How does a small helical protein hold on to a surface where charged side chains sit among aromatic rings and exposed loop backbone? Covering a nonpolar group tends to pay, while taking water from a charge costs energy unless a partner replaces it. That is the problem posed by our target, an HD-GYP domain-containing protein from Acetobacterium wieringae.

The target sequence: MYRKKLLEYKSFHSAVMASIKTTLFEKSNETEAHAERMADLAKQLGRVLGLDQEELVALELVATLHDIGKISIDSKLLKKNTPLTEAEWAEIKKHPEVGYRIAQTVPELRKIAEYILCHHERWDGNGYPQGLKGVEIPLLARILAIVDAYDAMTQNRSYRPAMAEREAIAELQRHAGSQFDPDLVMVFIHEVIEKNSNIVESSADA

The starting 67-residue minibinder: MKLKELLKKVIKYADPSSEGLEQLKKILEKYVKGEISKEEAEKAIIQLVKFEGNPKIKEILEEYLKQ

Folding the sequences together gives this model.
Amino acid sequence: MYRKKLLEYKSFHSAVMASIKTTLFEKSNETEAHAERMADLAKQLGRVLGLDQEELVALELVATLHDIGKISIDSKLLKKNTPLTEAEWAEIKKHPEVGYRIAQTVPELRKIAEYILCHHERWDGNGYPQGLKGVEIPLLARILAIVDAYDAMTQNRSYRPAMAEREAIAELQRHAGSQFDPDLVMVFIHEVIEKNSNIVESSADA
Amino acid sequence: MKLKELLKKVIKYADPSSEGLEQLKKILEKYVKGEISKEEAEKAIIQLVKFEGNPKIKEILEEYLKQ
């Protein structure tokens, strides 16, 4: 009885979370595959940085749900094929704040609410919504910015074909110190990207 | 500098994972196809740069507008 009720509660909870993810992915045109790649890369970087298990779980959650605030945006606006007006840009830029409020109301998501709020901050302080600069930006948000950009560059997108790994590395380095935490970029390149490539090369040789 | 060249340069320095980069590509495509005018494209870029926060593309746009 007691164990069965606990398992039913966990099963219902997992179904609710899956429904939230499905709704978000349909709304934003992002895929579960993109979210899974981001979570994997973010956790690899997090492990190198010494993050504990709770922080790694938080990374996976926020990699999947950082754009949850887009649920409140008109689908016609998100799918618009013409240039955005000033008012339309202002509406889209609200999604980190909306996502923060949604995450605050869900117990399992409260611990990532701050990272959702901050995921459009820039290392140089020119981001939004608060204009946080440097280490004022939470570490997990700084990690996510880098891995999101890397996945976007290395996967085919509607606005450009995929880059080669070497080219994506060069772009991360070009934006280090402006968009991205420069120390985290270097760690990601050397300890995640290049380490993964070296493992593949070693395995291929006989 | 011509508008097409401005767009390509701004795209080069834009934040890689942003909604802004997607919009820049749409603006360039539509302008090259003649679906929007030069004035419409310039207005769209000005609005995008205002809300993106990337200081490099803001600098590039400002230099273009001064010519």
């Amino acid at each position: 009885m007691y164990r069965k009720k606990l398992l039913e509660y966990k099963s219902f909870h997992s179904a609710v979370m899956a429904s939230i993810k499905t709704t978000l992915f349909e709304k934003s045109n992002e895929t579960e595959a993109h979210a899974e790649r981001m979570a994997d890369l973010a956790k690899q970087l997090g492990r190198v940085l010494g993050l504990d298990q709770e922080e790694l779980v938080a990374l996976e959650l926020v990699a999947t749900l950082h754009d949850i605030g887009k649920i409140s945006i008109d689908s016609k606006l998100l799918k618009k094929n013409t240039p955005l007006t000033e008012a339309e840009w202002a509406e889209i830029k609200k999604h980190p704040e909306v996502g923060y409020r949604i995450a605050q109301t869900v117990p399992e998501l409260r611990k990532i609410a701050e990272y959702i709020l901050c995921h459009h901050e820039r290392w140089d302080g020119n981001g939004y919504p608060q204009g946080l600069k440097g280490v004022e930006i939470p570490l997990l948000a700084r990690i996510l910015a880098i891995v999101d950009a890397y996945d976007a560059m290395t996967q085919n997108r509607s606005y450009r074909p995929a880059m080669a790994e070497r080219e994506a590395i060069a772009e991360l380095q070009r934006h280090a110190g402006s968009q991205f935490d420069p120390d985290l970029v270097m760690v990601f390149i050397h300890e995640v990207i290049e380490k993964n490539s070296n493992i593949v090369e070693s395995s291929a040789d006989a | 500098m011509k508008l097409k060249e401005l767009l390509k340069k701004v795209i080069k320095y834009a934040d890689p994972s942003s909604e802004g980069l997607e919009q820049l590509k749409k603006i360039l495509e539509k302008y090259v196809k003649g679906e929007i005018s030069k004035e419409e494209a310039e207005k769209a870029i000005i609005q995008l740069v205002k809300f993106e926060g990337n200081p490099k593309i803001k600098e590039i746009l400002e230099e273009y507008l001064k010519q």

Every structure and binding effect here is computed, and none is measured. Each design applies one or more swaps to the running best, initially the starting binder.

## Proline 55

Binder Pro55, in helix 4, rests against target Asn126. Say we engineer p.Pro55Tyr into the binder: gain, loss, or no real change in binding?

A predicted loss. The variant cannot be placed reliably on the target, so contacts offer no explanation. Perhaps the compact proline suits this spot better than a bulky ring.

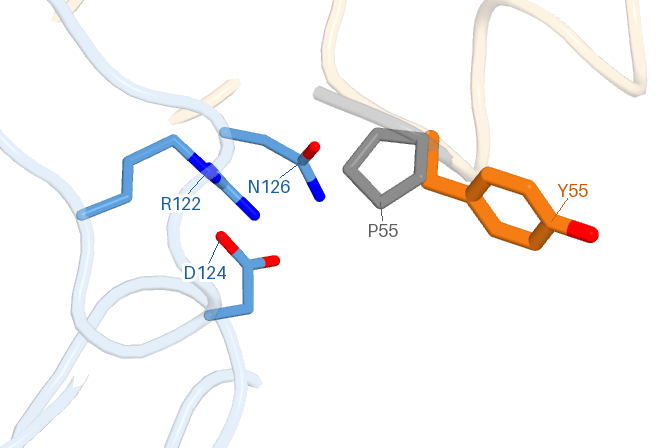
The p.Pro55Tyr swap, with the old side chain gray, the new one orange, and target Arg122, Asp124 and Asn126 blue. Throughout, dashed lines are the polar contacts of just the one model drawn; the text goes by what most predictions agree on, which may be fewer bonds.

## Lysine 50

In helix 3, binder Lys50 forms a salt bridge with target Glu86. Does p.Lys50Ile strengthen or weaken the complex?

It weakens the modelled complex greatly, leaving its geometry uncertain. Isoleucine cannot pair with a carboxylate, so the missing salt bridge is the likely cost.

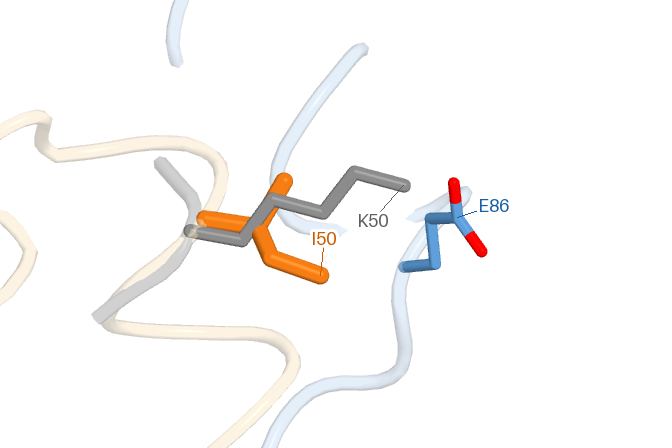
The p.Lys50Ile variant laid onto the earlier pose, beside target Glu86.

## Proline 16

Binder Pro16 sits in a loop against target Met153 and His175. Can you tell whether p.Pro16Arg improves or worsens binding?

It worsens predicted binding sharply, and no dependable arrangement emerges. A long, charged chain probably fits poorly where a small, rigid ring sits.

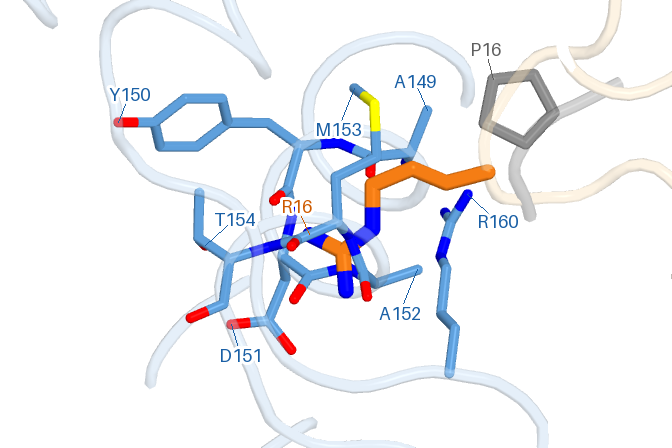
The p.Pro16Arg variant overlaid on the earlier pose, near target Ala149, Ala152 and Met153.

## Positions 52 and 55

Binder loop residue Glu52 only grazes target Arg122, while binder Pro55 meets target Asn126. What is the net effect of p.Glu52Gln with p.Pro55Leu?

A net loss in computed binding, with the placement unresolved. Both designs that replace Pro55 suffer, which hints that proline matters, though removing the charge at 52 could contribute.

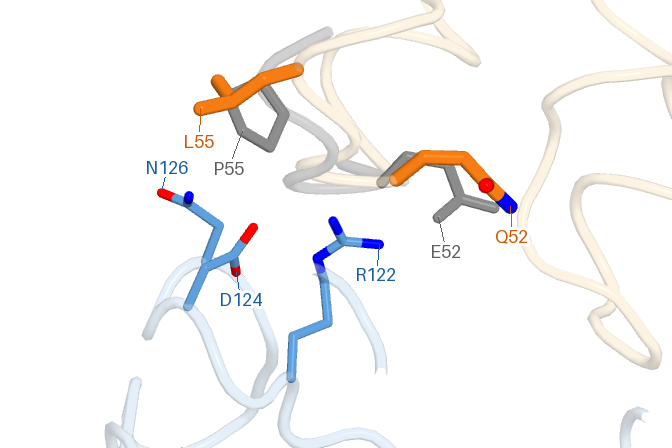
The p.Pro55Leu and p.Glu52Gln swaps, with target Arg122, Asp124 and Asn126.

## Positions 21, 22 and 47

Binder Leu21 and Glu22, in helix 2, lie against target Tyr159; binder Gln47, in helix 3, brushes target Leu84, Glu86 and Trp89. Say we introduce p.Leu21Glu, p.Glu22Lys and p.Gln47Asp: gain, loss, or no real change?

A large predicted loss, without a trustworthy structure. Losing leucine's nonpolar contact could hurt, as could an acid near target Glu86, but we cannot separate the swaps.

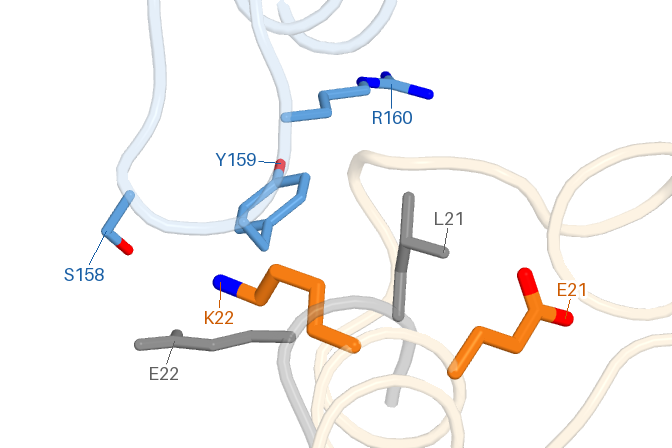
The p.Leu21Glu and p.Glu22Lys swaps laid onto the earlier pose, with target Ser158, Tyr159 and Arg160.

## Serine 17

Binder Ser17, in a loop, nestles against target Asp148 and Ala149. Does p.Ser17Glu strengthen or weaken the complex?

It weakens it severely in the prediction, and the binder's position becomes unclear. Glutamate plausibly crowds the site while bringing negative charge toward target Asp148.

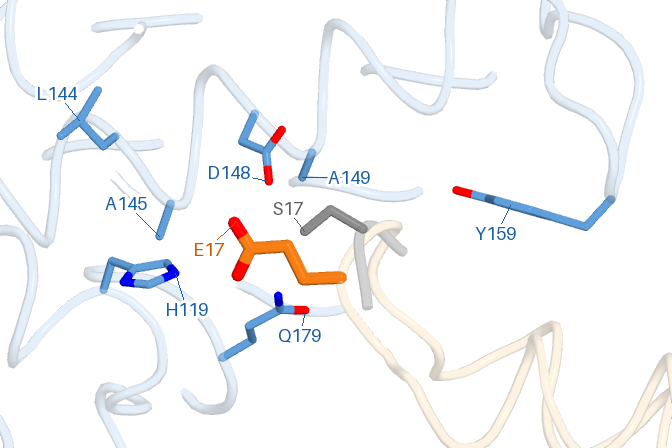
The p.Ser17Glu variant overlaid on the earlier pose, near target Ala145, Asp148 and Ala149.

## Leucine 48

Binder Leu48, in helix 3, leans on target Trp89. Can you tell whether p.Leu48Arg improves or worsens binding?

It worsens computed binding by a wide margin, with no reliable complex to inspect. Arginine can stack on tryptophan, but this position seems to prefer a compact nonpolar group.

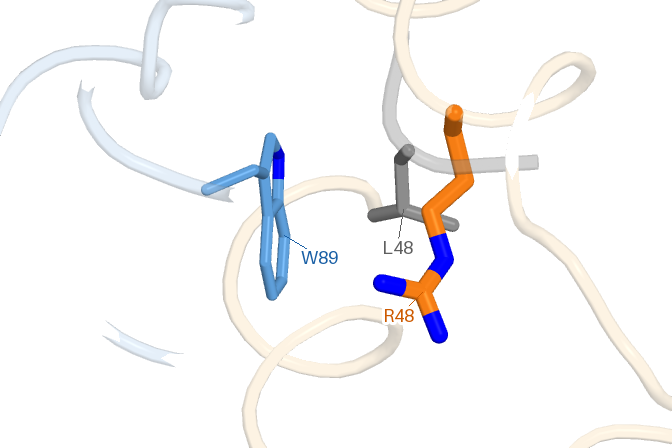
The p.Leu48Arg variant laid onto the earlier pose, beside target Trp89.

## Positions 19, 23 and 51

Binder Glu19 and Gln23 (helix 2) and Phe51 (helix 3) all touch target Trp89. Glu19 also pairs with target Lys70 near Asp67, and Gln23 meets target Leu84. Phe51 contacts target Glu86 and Lys93, hydrogen bonding to the latter through its backbone. What is the net effect of p.Glu19Ser, p.Gln23Met and p.Phe51Ser?

A heavy net loss in predicted binding, and an uncertain fit. The missing phenyl ring is a reasonable suspect, although no design isolates it.

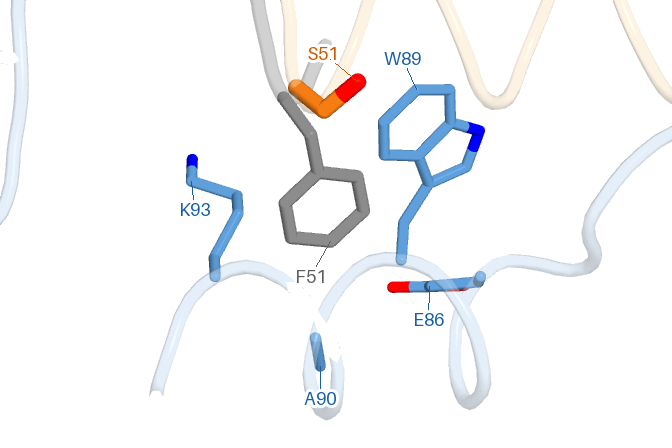
The p.Phe51Ser swap overlaid on the earlier pose, with target Glu86, Trp89, Ala90 and Lys93.

## Asparagine at 16

Return to binder Pro16, against target Met153 and His175. Say we make p.Pro16Asn: gain, loss, or no real change?

A predicted loss, milder than with arginine, though again the docking is doubtful. Even a small neutral replacement falls short, suggesting that proline's shape or stiffness matters.

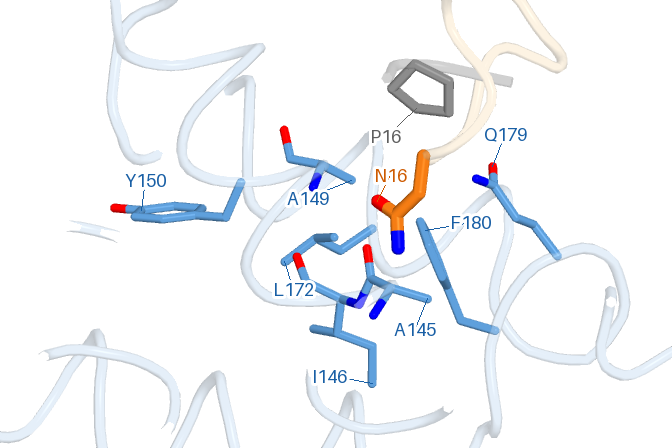
The p.Pro16Asn variant laid onto the earlier pose, near target Ala149, Gln179 and Phe180.

## Glycine at 17

Binder Ser17 still lies against target Asp148 and Ala149. Does p.Ser17Gly strengthen or weaken the complex?

It strengthens the modelled complex and becomes the running best. Gly17 just skims target Asp148, Ala149 and Ala152, while the backbone of binder Pro16 gains a hydrogen bond to target Gln179. Removing the side chain may let the loop settle, which also fits glutamate's poor showing.

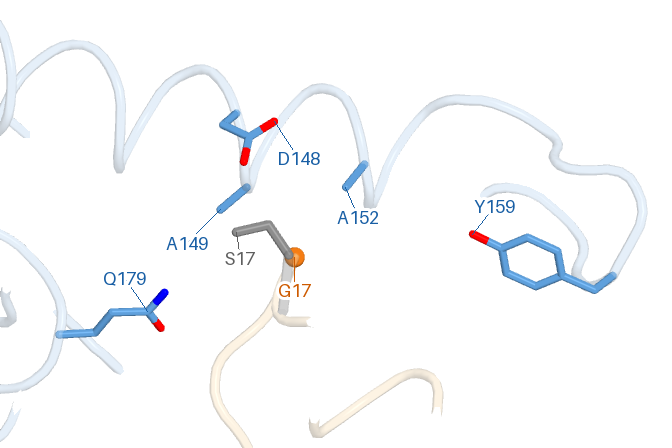
The p.Ser17Gly swap, with target Asp148, Ala149, Ala152 and Gln179.

## Lysine 25

In the running best, binder Lys25 on helix 2 lies near target Arg160, also positive. Can you tell whether p.Lys25His improves or worsens binding?

It improves predicted binding greatly, and we carry it forward. His25 rests on target Tyr159, and binder Phe51 gains contact with target Ala90. A mostly neutral histidine probably relieves the repulsion.

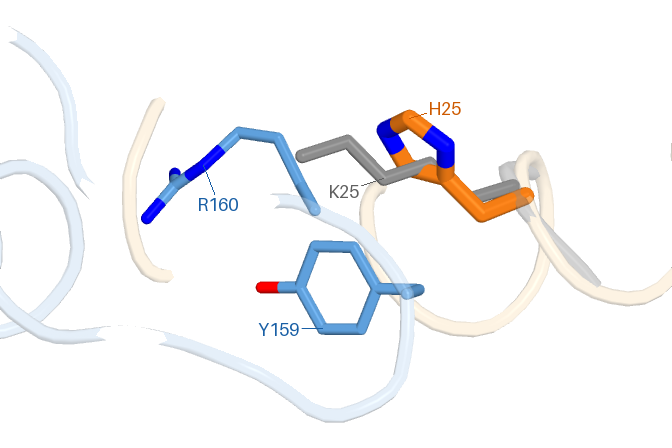
The p.Lys25His swap, with target Tyr159 and Arg160.

## Lysine 30

Binder Lys30, in helix 2, touches target Asn81 and Thr82 and hydrogen bonds to the Asn81 backbone. What is the net effect of p.Lys30Met?

Essentially none is predicted, so the running best stands. Met30 lies against target Thr82 and Pro83, and this packing may simply offset the lost hydrogen bond.

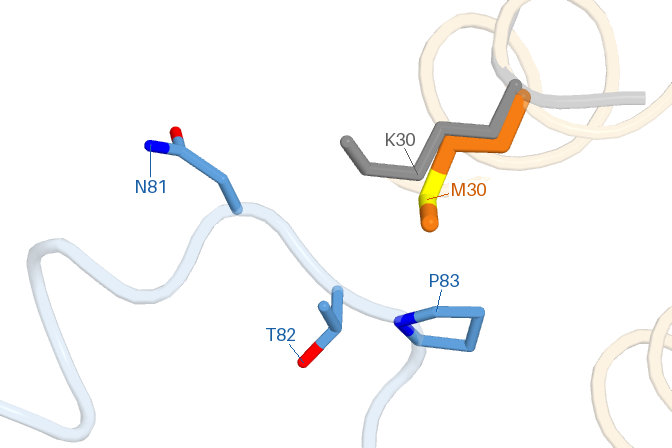
The p.Lys30Met swap, with target Asn81, Thr82 and Pro83.

## Positions 30, 47 and 48

Binder Lys30 still meets target Asn81 and Thr82. On binder helix 3, Gln47 grazes target Glu86 and Trp89, and Leu48 leans on that tryptophan. Say we combine p.Lys30Met, p.Gln47Trp and p.Leu48Val: gain, loss, or no real change?

A predicted gain, and all three swaps stay. Met30 touches target Thr82 and Pro83, Trp47 covers target Thr85 and Glu86, and Val48 keeps the contact with target Trp89. Binder Glu19 leaves target Asp67 and meets Trp89, while binder Gln23 hydrogen bonds to the backbone of target Leu84. Since Met30 alone is neutral, the benefit probably involves one or both helix 3 swaps.

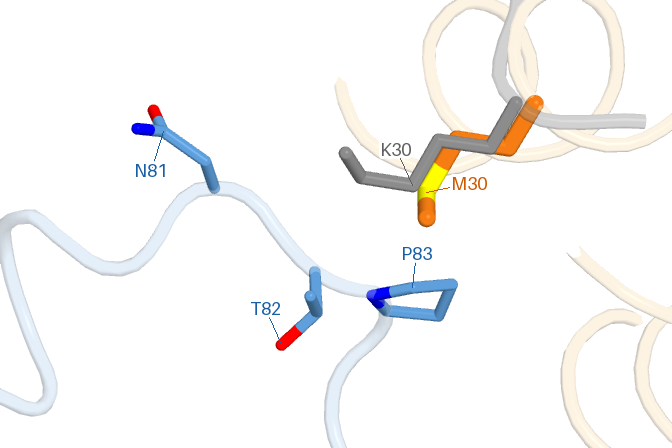
The p.Lys30Met swap within the combined design, with target Asn81, Thr82 and Pro83.

## Positions 10 and 44

Binder Val10, in helix 1, has no lasting target contact; binder Ala44, in helix 3, touches target Pro83. Do p.Val10Leu and p.Ala44Tyr together strengthen or weaken the complex?

They strengthen the computed complex and join the running best. Tyr44 spans target Pro83 and Leu84; binder Glu19 also reaches Leu84 but loses its salt bridge to target Lys70. An aromatic ring against proline is an appealing explanation, though Leu10 might help from within the binder.

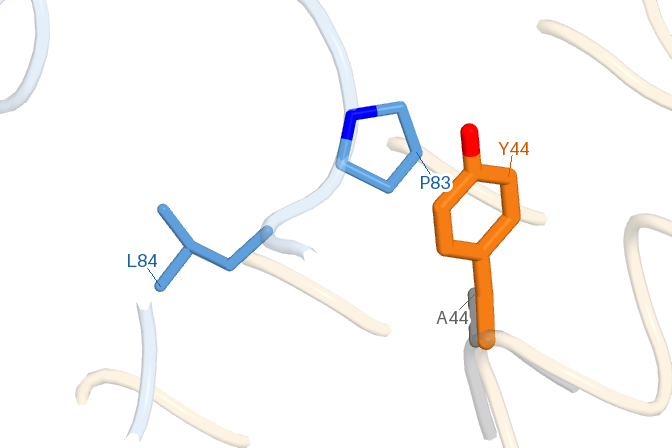
The p.Ala44Tyr swap, with target Pro83 and Leu84.

## Positions 16 and 23

Binder Pro16 now contacts target Met153, His175, Gln179 and Phe180. Binder Gln23 touches target Leu84 and Trp89, hydrogen bonding to the leucine's backbone. Can you tell whether p.Pro16Tyr with p.Gln23Tyr improves or worsens binding?

The pair worsens predicted binding and is dropped. Tyr16 adds target Ala149, Met163 and a hydrogen bond to Glu171, but loses Phe180. Tyr23 reaches target Pro83 and shifts its hydrogen bond to the target's Lys80 backbone. Binder Glu19 regains target Lys70 but again approaches Asp67, while binder Tyr44 and Phe51 lose target Leu84 and Ala90, respectively. The larger rings may disturb the wider fit, though either swap could be responsible.

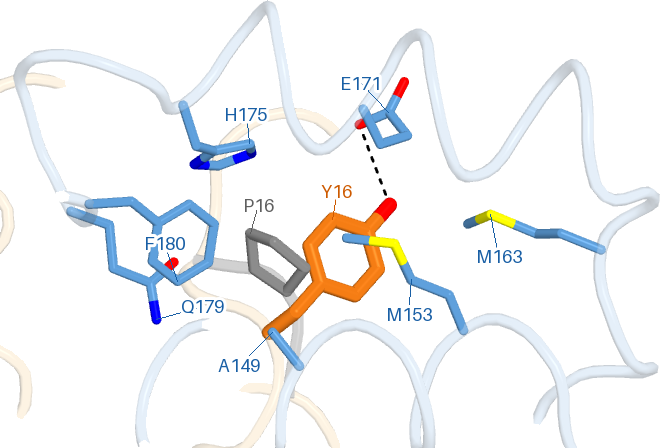
The p.Pro16Tyr swap, with target Met153, Glu171, His175 and Phe180.

## Positions 25 and 32

On binder helix 2, His25 rests on target Tyr159, and Val32 makes no consistent target contact. What is the net effect of p.His25Gln with p.Val32Glu?

No real change in computed binding, so neither is kept. Gln25 also lies against target Tyr159, suggesting that shedding lysine's charge matters more here than having a ring.

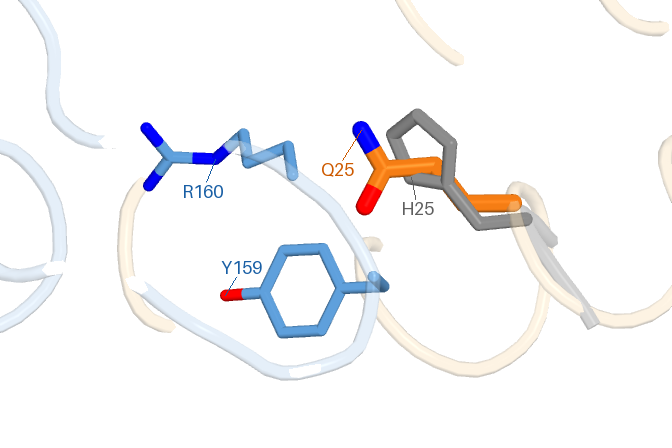
The p.His25Gln swap, with target Tyr159 and Arg160.

## What does this target want?

The best design overall carries p.Val10Leu, p.Ser17Gly, p.Lys25His, p.Lys30Met, p.Ala44Tyr, p.Gln47Trp and p.Leu48Val. It is predicted to bind far better than the start, with a confidently modelled interface.

Its sequence: MKLKELLKKLIKYADPGSEGLEQLHKILEMYVKGEISKEEAEKYIIWVVKFEGNPKIKEILEEYLKQ

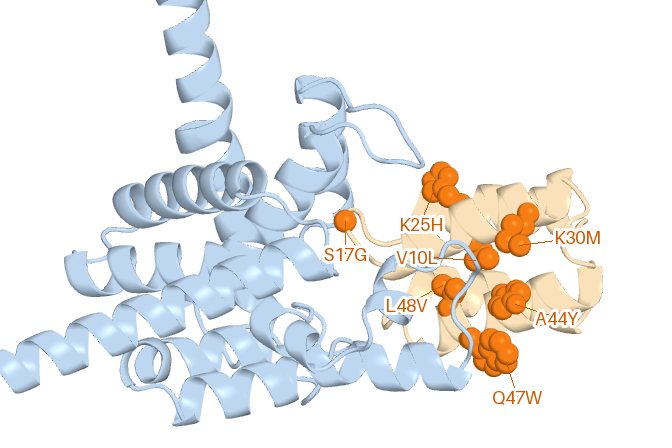
The whole final complex, with the target pale blue, the binder pale orange, and side chains that differ from the start as orange spheres.

The predictions favor nonpolar and aromatic cover for the target stretch from Pro83 to Trp89, supplied by binder Ile27, Tyr44, Trp47, Val48 and Phe51, although their individual shares are unresolved. Polar partners complete the interface: binder Lys50 pairs with target Glu86, binder Asp15 with target Arg122, and binder Gln23 and Lys26 with the target's loop backbone.

They also favor a compact binder loop, with proline at 16 and glycine at 17, another proline at 55, and a neutral side chain at 25 against target Tyr159. In the binder, they argue against positive charge at 25 or 48, a bulky acid at 17, and giving up Lys50. Larger side chains appear worthwhile only where they leave the surrounding fit intact.